User: The target is a putative acyl carrier protein from bacteria.

Target sequence: MEEKLISIFNTVREGSGLGDLTTINDQMDLRKDIGFDSFNLAELTVHVEEEFGVDIFEDGIVNTVGEIKAKLNS

Starting nanobody, numbered sequentially along the chain: QVQLQESGGGLVQAGGSLRLSCAASGSIASINRITWYRQAPGKQREWVATMFSGGVTLYASSVEGRFTLSRDNAKNTVYLQMNSLKPEDTAVYYCNLRDRRGDYWGQGTQVTVSS

Predicted structure:
Amino acid sequence: MEEKLISIFNTVREGSGLGDLTTINDQMDLRKDIGFDSFNLAELTVHVEEEFGVDIFEDGIVNTVGEIKAKLNS
Amino acid sequence: QVQLQESGGGLVQAGGSLRLSCAASGSIASINRITWYRQAPGKQREWVATMFSGGVTLYASSVEGRFTLSRDNAKNTVYLQMNSLKPEDTAVYYCNLRDRRGDYWGQGTQVTVSS
Repeated sequence: MEEKLISIFNTVREGSGLGDLTTINDQMDLRKDIGFDSFNLAELTVHVEEEFGVDIFEDGIVNTVGEIKAKLNS
Repeated sequence: QVQLQESGGGLVQAGGSLRLSCAASGSIASINRITWYRQAPGKQREWVATMFSGGVTLYASSVEGRFTLSRDNAKNTVYLQMNSLKPEDTAVYYCNLRDRRGDYWGQGTQVTVSS
């Protein structure tokens, strides 16, 4: 799961000219720590659904890596 | 197959309002994610706003506070209410559905805002 999430985050970050992440943790904030703006967040949901079949915003906005993992595990 | 149809475009004076519709039909069971893009002549396509099945909405900073997404699940339709329109909002507006099933686009609807 984490390897695929890092790959997805780096794909979205590349579109904004950001460098690659090598590690993530559950407390990282998607805006402040991962560096996503609103467009990146919309783009993120597409990639996560393509990989895992889950719309992480289905029940409301999520803000952290841990919240993404919780959606993927439910 | 999924089909998307935009409507509601037209000519409006600056400060005016329009409501665009994006109706989905075909093999789609529900609208999961509908995105509005716009493209002015000679410019790159610009993201405008996205609505998710659960009601989360995200907006480009250039339209936040002026544009509002809503939907009618019975009609499989997402609406883009555009208020306080400016000449720089002039573009062809496209709706898009993209997920693991595919990447679907409407034909586009022209919005022209005159000064």

Model: Every structure and binding outcome here is a computed prediction, not a measurement.

User: What is the verdict on changing the binder's Arg98 to His: a help, a hindrance, or neither?

Model: A predicted help. The starting design cannot be placed reliably on the target, but this mutant can, with His98 in CDR3 grazing the target's helical Val46. So light a contact does not explain the gain, though the shorter side chain may be easier to accommodate. This mutant becomes the running best.

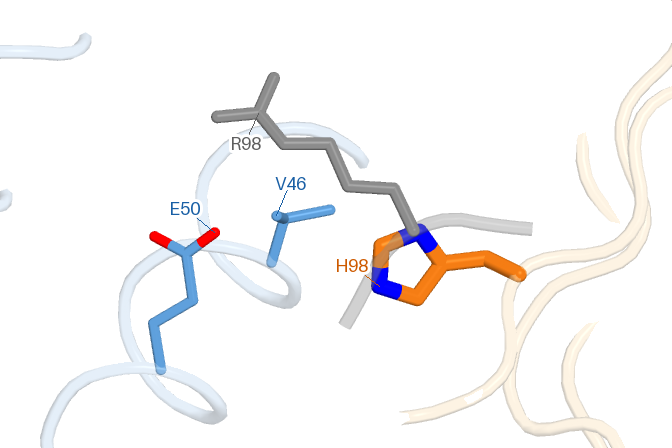
Arg98 to His near the target's Val46 and Glu50, with the old side chain gray, the new one orange and target residues blue. The close-ups each come from a single predicted structure, whose polar contacts are dashed; the text follows the consensus of the predictions, so the two can differ.

User: Does Leu58 to Phe compromise recognition of the target?

Model: Yes, predicted recognition is badly compromised. Leu58 in CDR2 rests against the target's Leu41 and Ala42, a small hydrophobic patch on a helix. With Phe, no dependable binding arrangement emerges. Both side chains are nonpolar, so the rigid, larger ring probably has the wrong shape for this spot.

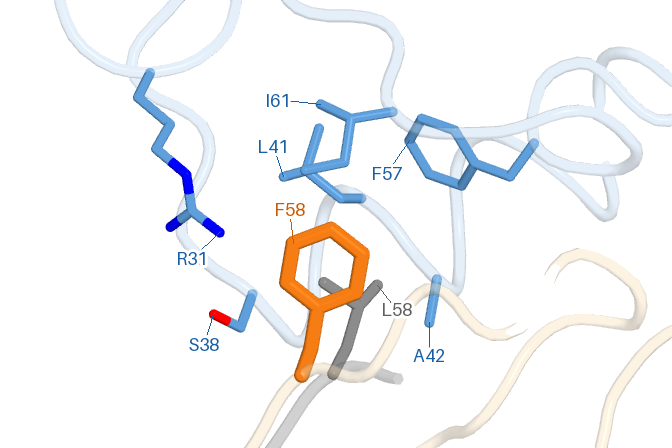
Leu58 to Phe, with the target's Ser38, Leu41, Ala42, Phe57 and Ile61.

User: Would Leu58 to Glu together with Arg100 to Tyr be a gain or a loss?

Model: A large predicted loss. In the running best, Leu58 covers the target's Leu41 and Ala42, and Arg100 in CDR3 lies against its Glu49. The mutant has no trustworthy placement. Glu brings a charge to a nonpolar patch, while Tyr removes a positive charge beside an acidic residue. Either or both could be responsible.

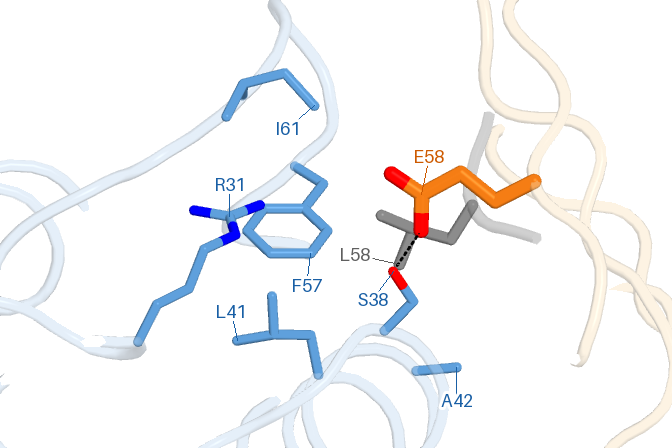
Leu58 to Glu, with the target's Ser38, Leu41, Ala42, Phe57 and Ile61.

User: Is the Tyr59 to Trp mutant an improvement or a regression over the running best?

Model: Neither; it is predicted to perform on par. At this CDR2 position, both rings only brush the target's Ser38. Elsewhere, the binder's Gly54 gains a backbone hydrogen bond with the target's Glu58, and Leu58 reaches its Phe57 and Ile61. Meanwhile, the binder's Val56 leaves Phe57 and Arg100 leaves Glu49. These shifts seem to balance, and Tyr59 stays.

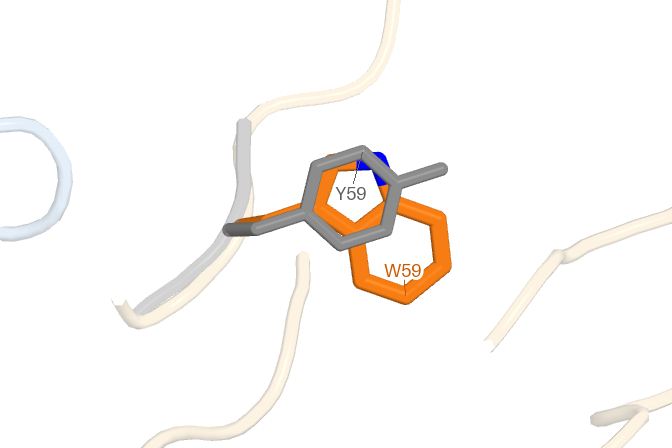
Tyr59 to Trp, with no target residue close enough to draw.

User: Does Arg33 to Leu help, hinder, or do neither?

Model: It hinders greatly in the prediction. Arg33 in CDR1 hydrogen bonds to the target's Thr45, lies against Val46 and forms a salt bridge with Glu49. With Leu, the complex becomes uncertain. Leu can offer nonpolar contact but neither polar interaction, which suggests that the long, charged side chain matters here.

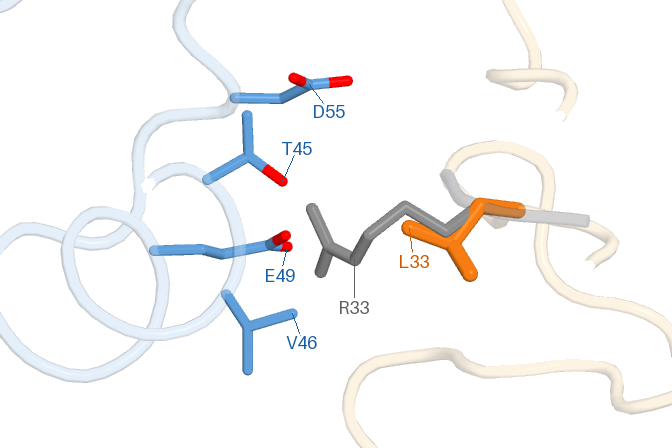
Arg33 to Leu, laid onto the earlier design's pose, with the target's Thr45, Val46, Glu49 and Asp55.

User: Is recognition compromised by Gly102 to Asp?

Model: Yes, predicted recognition is worse. Gly102 in CDR3 has no consistent contact with the target, yet the Asp mutant cannot be positioned with confidence. Contacts do not explain this. Asp might restrict the loop's shape or add an unwelcome negative charge near an acidic target.

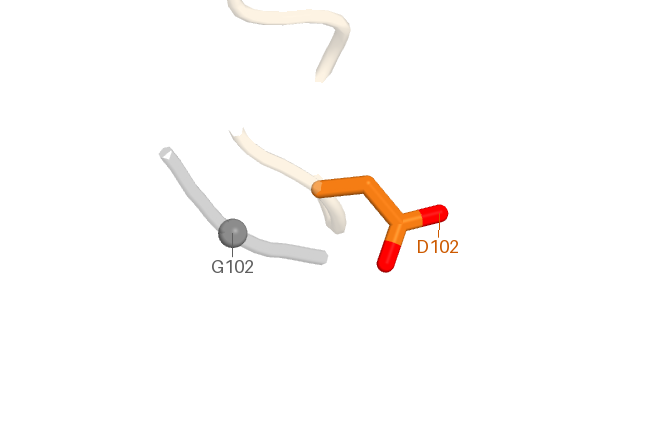
Gly102 to Asp, with no target residue close enough to draw.

User: Would Phe52 to Tyr be a gain or a loss for binding?

Model: A predicted gain. Phe52 in CDR2 sits against the target's Ala42, Thr45 and Phe57. Tyr keeps the latter two contacts, trades Ala42 for Asp55 and adds a hydrogen bond to Thr45. A ring tipped with a hydroxyl appears to suit this mix of polar and nonpolar neighbors.

Elsewhere, the binder's Arg33 gains a salt bridge with the target's Asp55, framework Trp47 meets Ala42, and Gly54 forms a backbone hydrogen bond with Glu58, although Val56 loses Phe57. Tyr52 joins His98 in the running best.

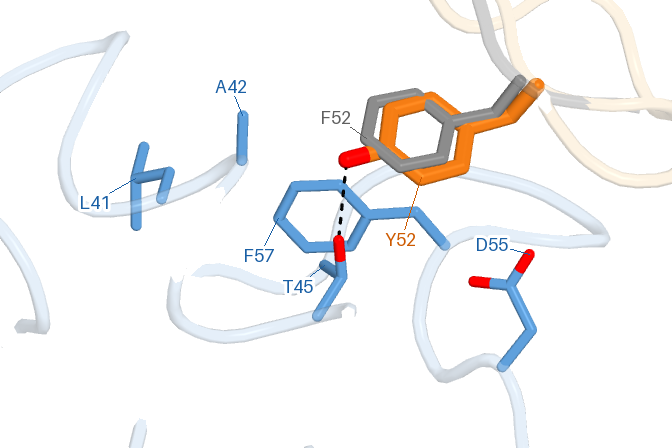
Phe52 to Tyr, with the target's Leu41, Ala42, Thr45, Asp55 and Phe57.

User: Is Ser53 to Gly an improvement or a regression?

Model: Neither; predicted binding is about level. This CDR2 position only skims the target's loop residue Glu58, with or without a side chain, so the hydroxyl seems to contribute little. Ser53 stays.

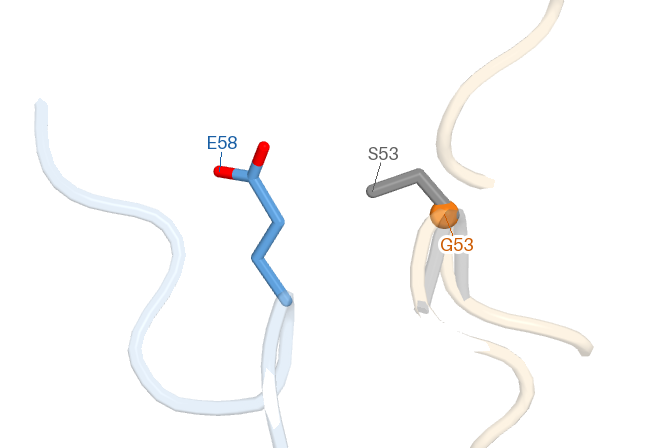
Ser53 to Gly, beside the target's Glu58.

User: What about Asn32 to Tyr with Tyr59 to Phe: a help, a hindrance, or neither?

Model: A help, as modelled. Asn32 in CDR1 lightly touches the target's Glu49 and Asp55, while Tyr32 grazes only Asp55. Position 59 stays at the fringe of the target's Ser38. The binder's Val56 regains the target's Phe57 and His98 hydrogen bonds to Glu49, while Arg33 loses its close contact with Val46 and its salt bridge with Asp55.

The changed residues' own contacts do not explain the gain, and neither change can be credited alone. Both enter the running best.

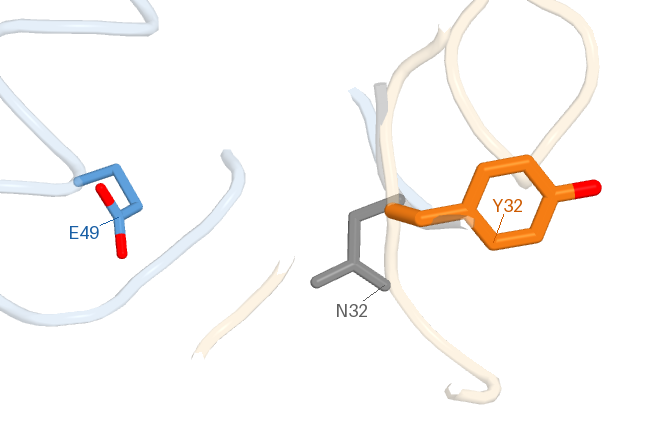
Asn32 to Tyr, near the target's Glu49.

User: Does Gly54 to Asp compromise recognition?

Model: Yes, severely, according to the prediction. Gly54 in CDR2 makes a backbone-to-backbone hydrogen bond with the target's Glu58. With Asp, no convincing complex forms. A side chain may disturb this close approach, and a negative one would also face the target's acidic Glu58 and Asp59.

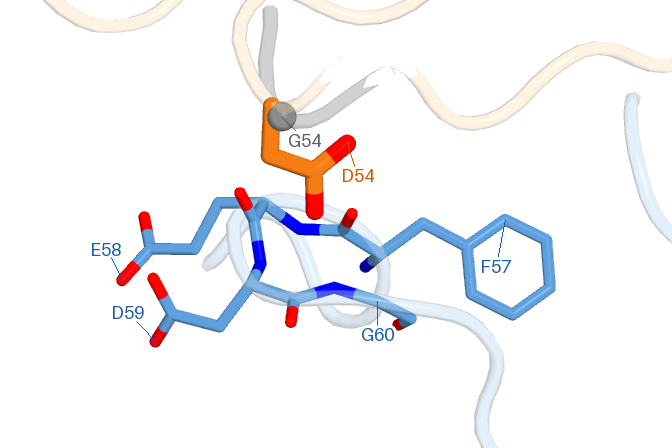
Gly54 to Asp, laid onto the earlier design's pose, with the target's Phe57, Glu58, Asp59 and Gly60.

User: And would Gly54 to Ser be a gain or a loss?

Model: A large predicted loss. The running best has that backbone bond to the target's Glu58, whereas the mutant's placement is unreliable. Ser is neutral, so charge cannot be the whole story. With the surrounding residues as they stand, even a small side chain seems hard to accommodate.

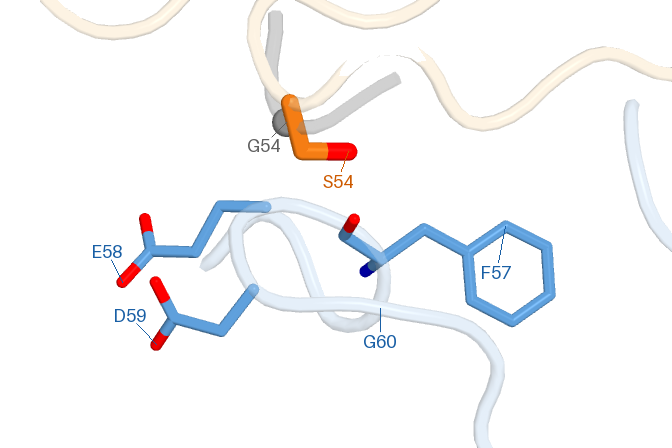
Gly54 to Ser, laid onto the earlier design's pose, with the target's Phe57, Glu58, Asp59 and Gly60.

User: Is Arg33 to Val with Leu58 to Tyr an improvement or a regression?

Model: A steep predicted regression, with no settled position on the target. In the running best, Arg33 only brushes the target's Val46 and Glu49, while Leu58 nestles against Ser38, Leu41, Ala42 and Phe57. The changes cannot be separated, but each echoes an earlier loss: a nonpolar residue replacing Arg33, and a ring replacing Leu58.

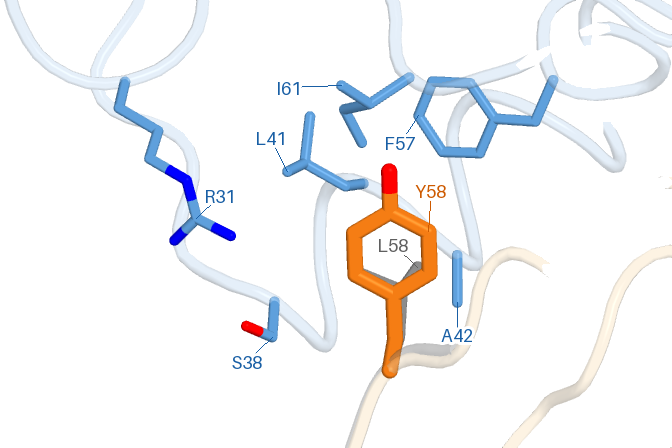
Leu58 to Tyr, laid onto the earlier design's pose, with the target's Ser38, Leu41, Ala42, Phe57 and Ile61.

User: What is your verdict on Tyr52 to Thr combined with Val56 to Ala?

Model: A major hindrance to predicted binding. Tyr52 hydrogen bonds to the target's Thr45 and leans on Thr45 and Phe57. Val56, also in CDR2, covers the target's loop residues Phe57, Gly60 and Ile61. The mutant yields no credible arrangement. Both replacements are smaller and probably leave gaps, though their separate effects are unknown.

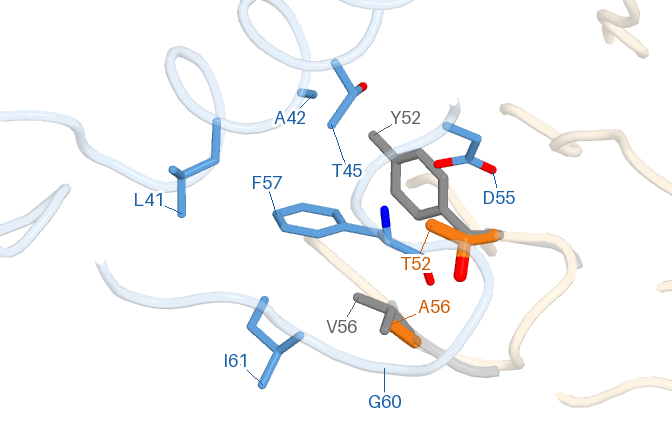
Tyr52 to Thr and Val56 to Ala, laid onto the earlier design's pose, with the target's Thr45, Asp55, Phe57, Gly60 and Ile61.

User: Does Tyr32 to Arg together with Gly54 to Ser compromise recognition?

Model: No, predicted recognition improves. Where Tyr32 grazes the target's Asp55, Arg32 forms a salt bridge with Glu49. Ser54 exchanges glycine's backbone bond with the target's Glu58 for a hydrogen bond to the backbone of Phe57, and lies against Glu58 and Asp59.

The binder's Arg33 recovers Val46 and its salt bridge with Asp55. His98 settles against Val46 but loses its bond to Glu49, and Val56 and Leu58 both let go of the target's Phe57.

Ser54 alone is a large predicted loss on the same background, so Arg32 makes the difference between those two mutants, perhaps by anchoring a slightly shifted fit. Arg32 is not tested alone, so whether Ser54 adds anything is unknown. Both changes enter the running best.

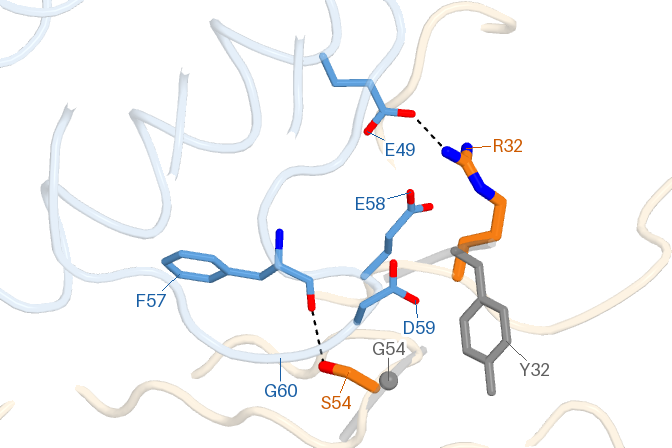
Tyr32 to Arg and Gly54 to Ser, with the target's Glu49, Phe57, Glu58, Asp59 and Gly60.

User: Would returning Tyr52 to Phe be a gain or a loss?

Model: A large predicted loss. Phe still rests on the target's Thr45 and Phe57, but the hydrogen bond to Thr45 and the contact with Asp55 disappear. The residues differ only by a hydroxyl, which points to that group's importance. Tyr52 stays.

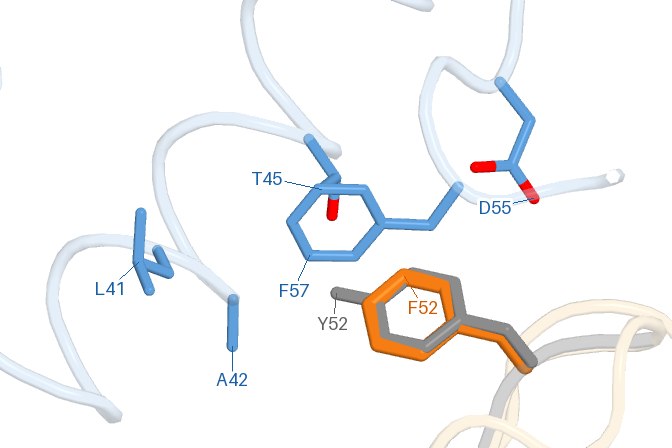
Tyr52 to Phe, with the target's Leu41, Ala42, Thr45, Asp55 and Phe57.

User: Is Tyr52 to Val an improvement or a regression?

Model: A sharp regression in the prediction. Tyr spans the target's Thr45, Asp55 and Phe57, while Val lacks both its reach and its hydroxyl, and the mutant finds no reliable fit. Since Phe does retain a defined placement, the ring probably helps seat the binder.

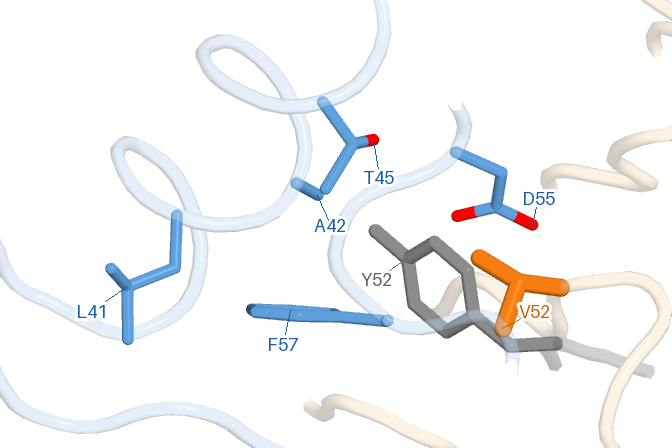
Tyr52 to Val, with the target's Leu41, Ala42, Thr45, Asp55 and Phe57.

User: Which design comes out best overall?

Model: The one carrying Asn32 to Arg, Phe52 to Tyr, Gly54 to Ser, Tyr59 to Phe and Arg98 to His. Its predicted binding is far better than the start's, and its interface is modelled with confidence.

Final sequence: QVQLQESGGGLVQAGGSLRLSCAASGSIASIRRITWYRQAPGKQREWVATMYSSGVTLFASSVEGRFTLSRDNAKNTVYLQMNSLKPEDTAVYYCNLHDRRGDYWGQGTQVTVSS

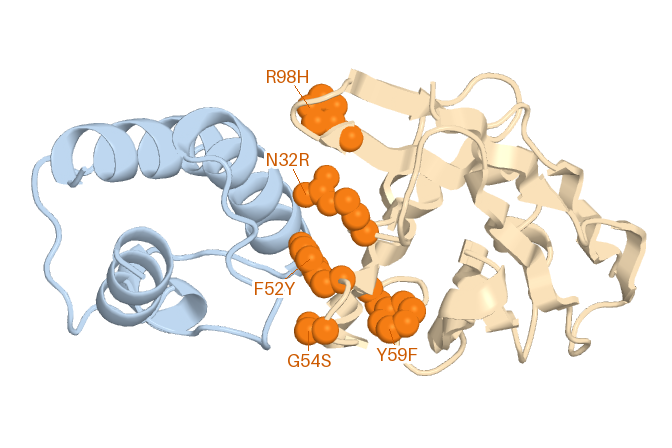
The whole final complex, with the target pale blue, the binder pale orange and side chains that differ from the start as orange spheres.

User: What does this target want from a binder?

Model: The predictions favor positive and polar side chains facing its acidic residues. The binder's Arg32 and Arg33 both pair with the target's Glu49, and Arg33 also pairs with Asp55. His98 lies against Val46 and hydrogen bonds to Glu50, while Arg100 bonds to the backbone of Glu49, Glu50 and Glu51.

They also favor closely fitted nonpolar contacts: the binder's Leu58 on the target's Ser38, Leu41 and Ala42, Trp47 on Ser38, Phe39 and Ala42, and Val56 on Gly60 and Ile61. Binder position 52 does best with Tyr, whose ring meets the target's Phe57 and whose hydroxyl can bond to Thr45. Positions 53 and 59 appear more tolerant.

The predictions argue against a nonpolar residue at binder position 33, a ring at 58, losing the ring or hydroxyl at 52, and Asp at 54 or 102. Ser at 54 is favored only in the company of Arg32.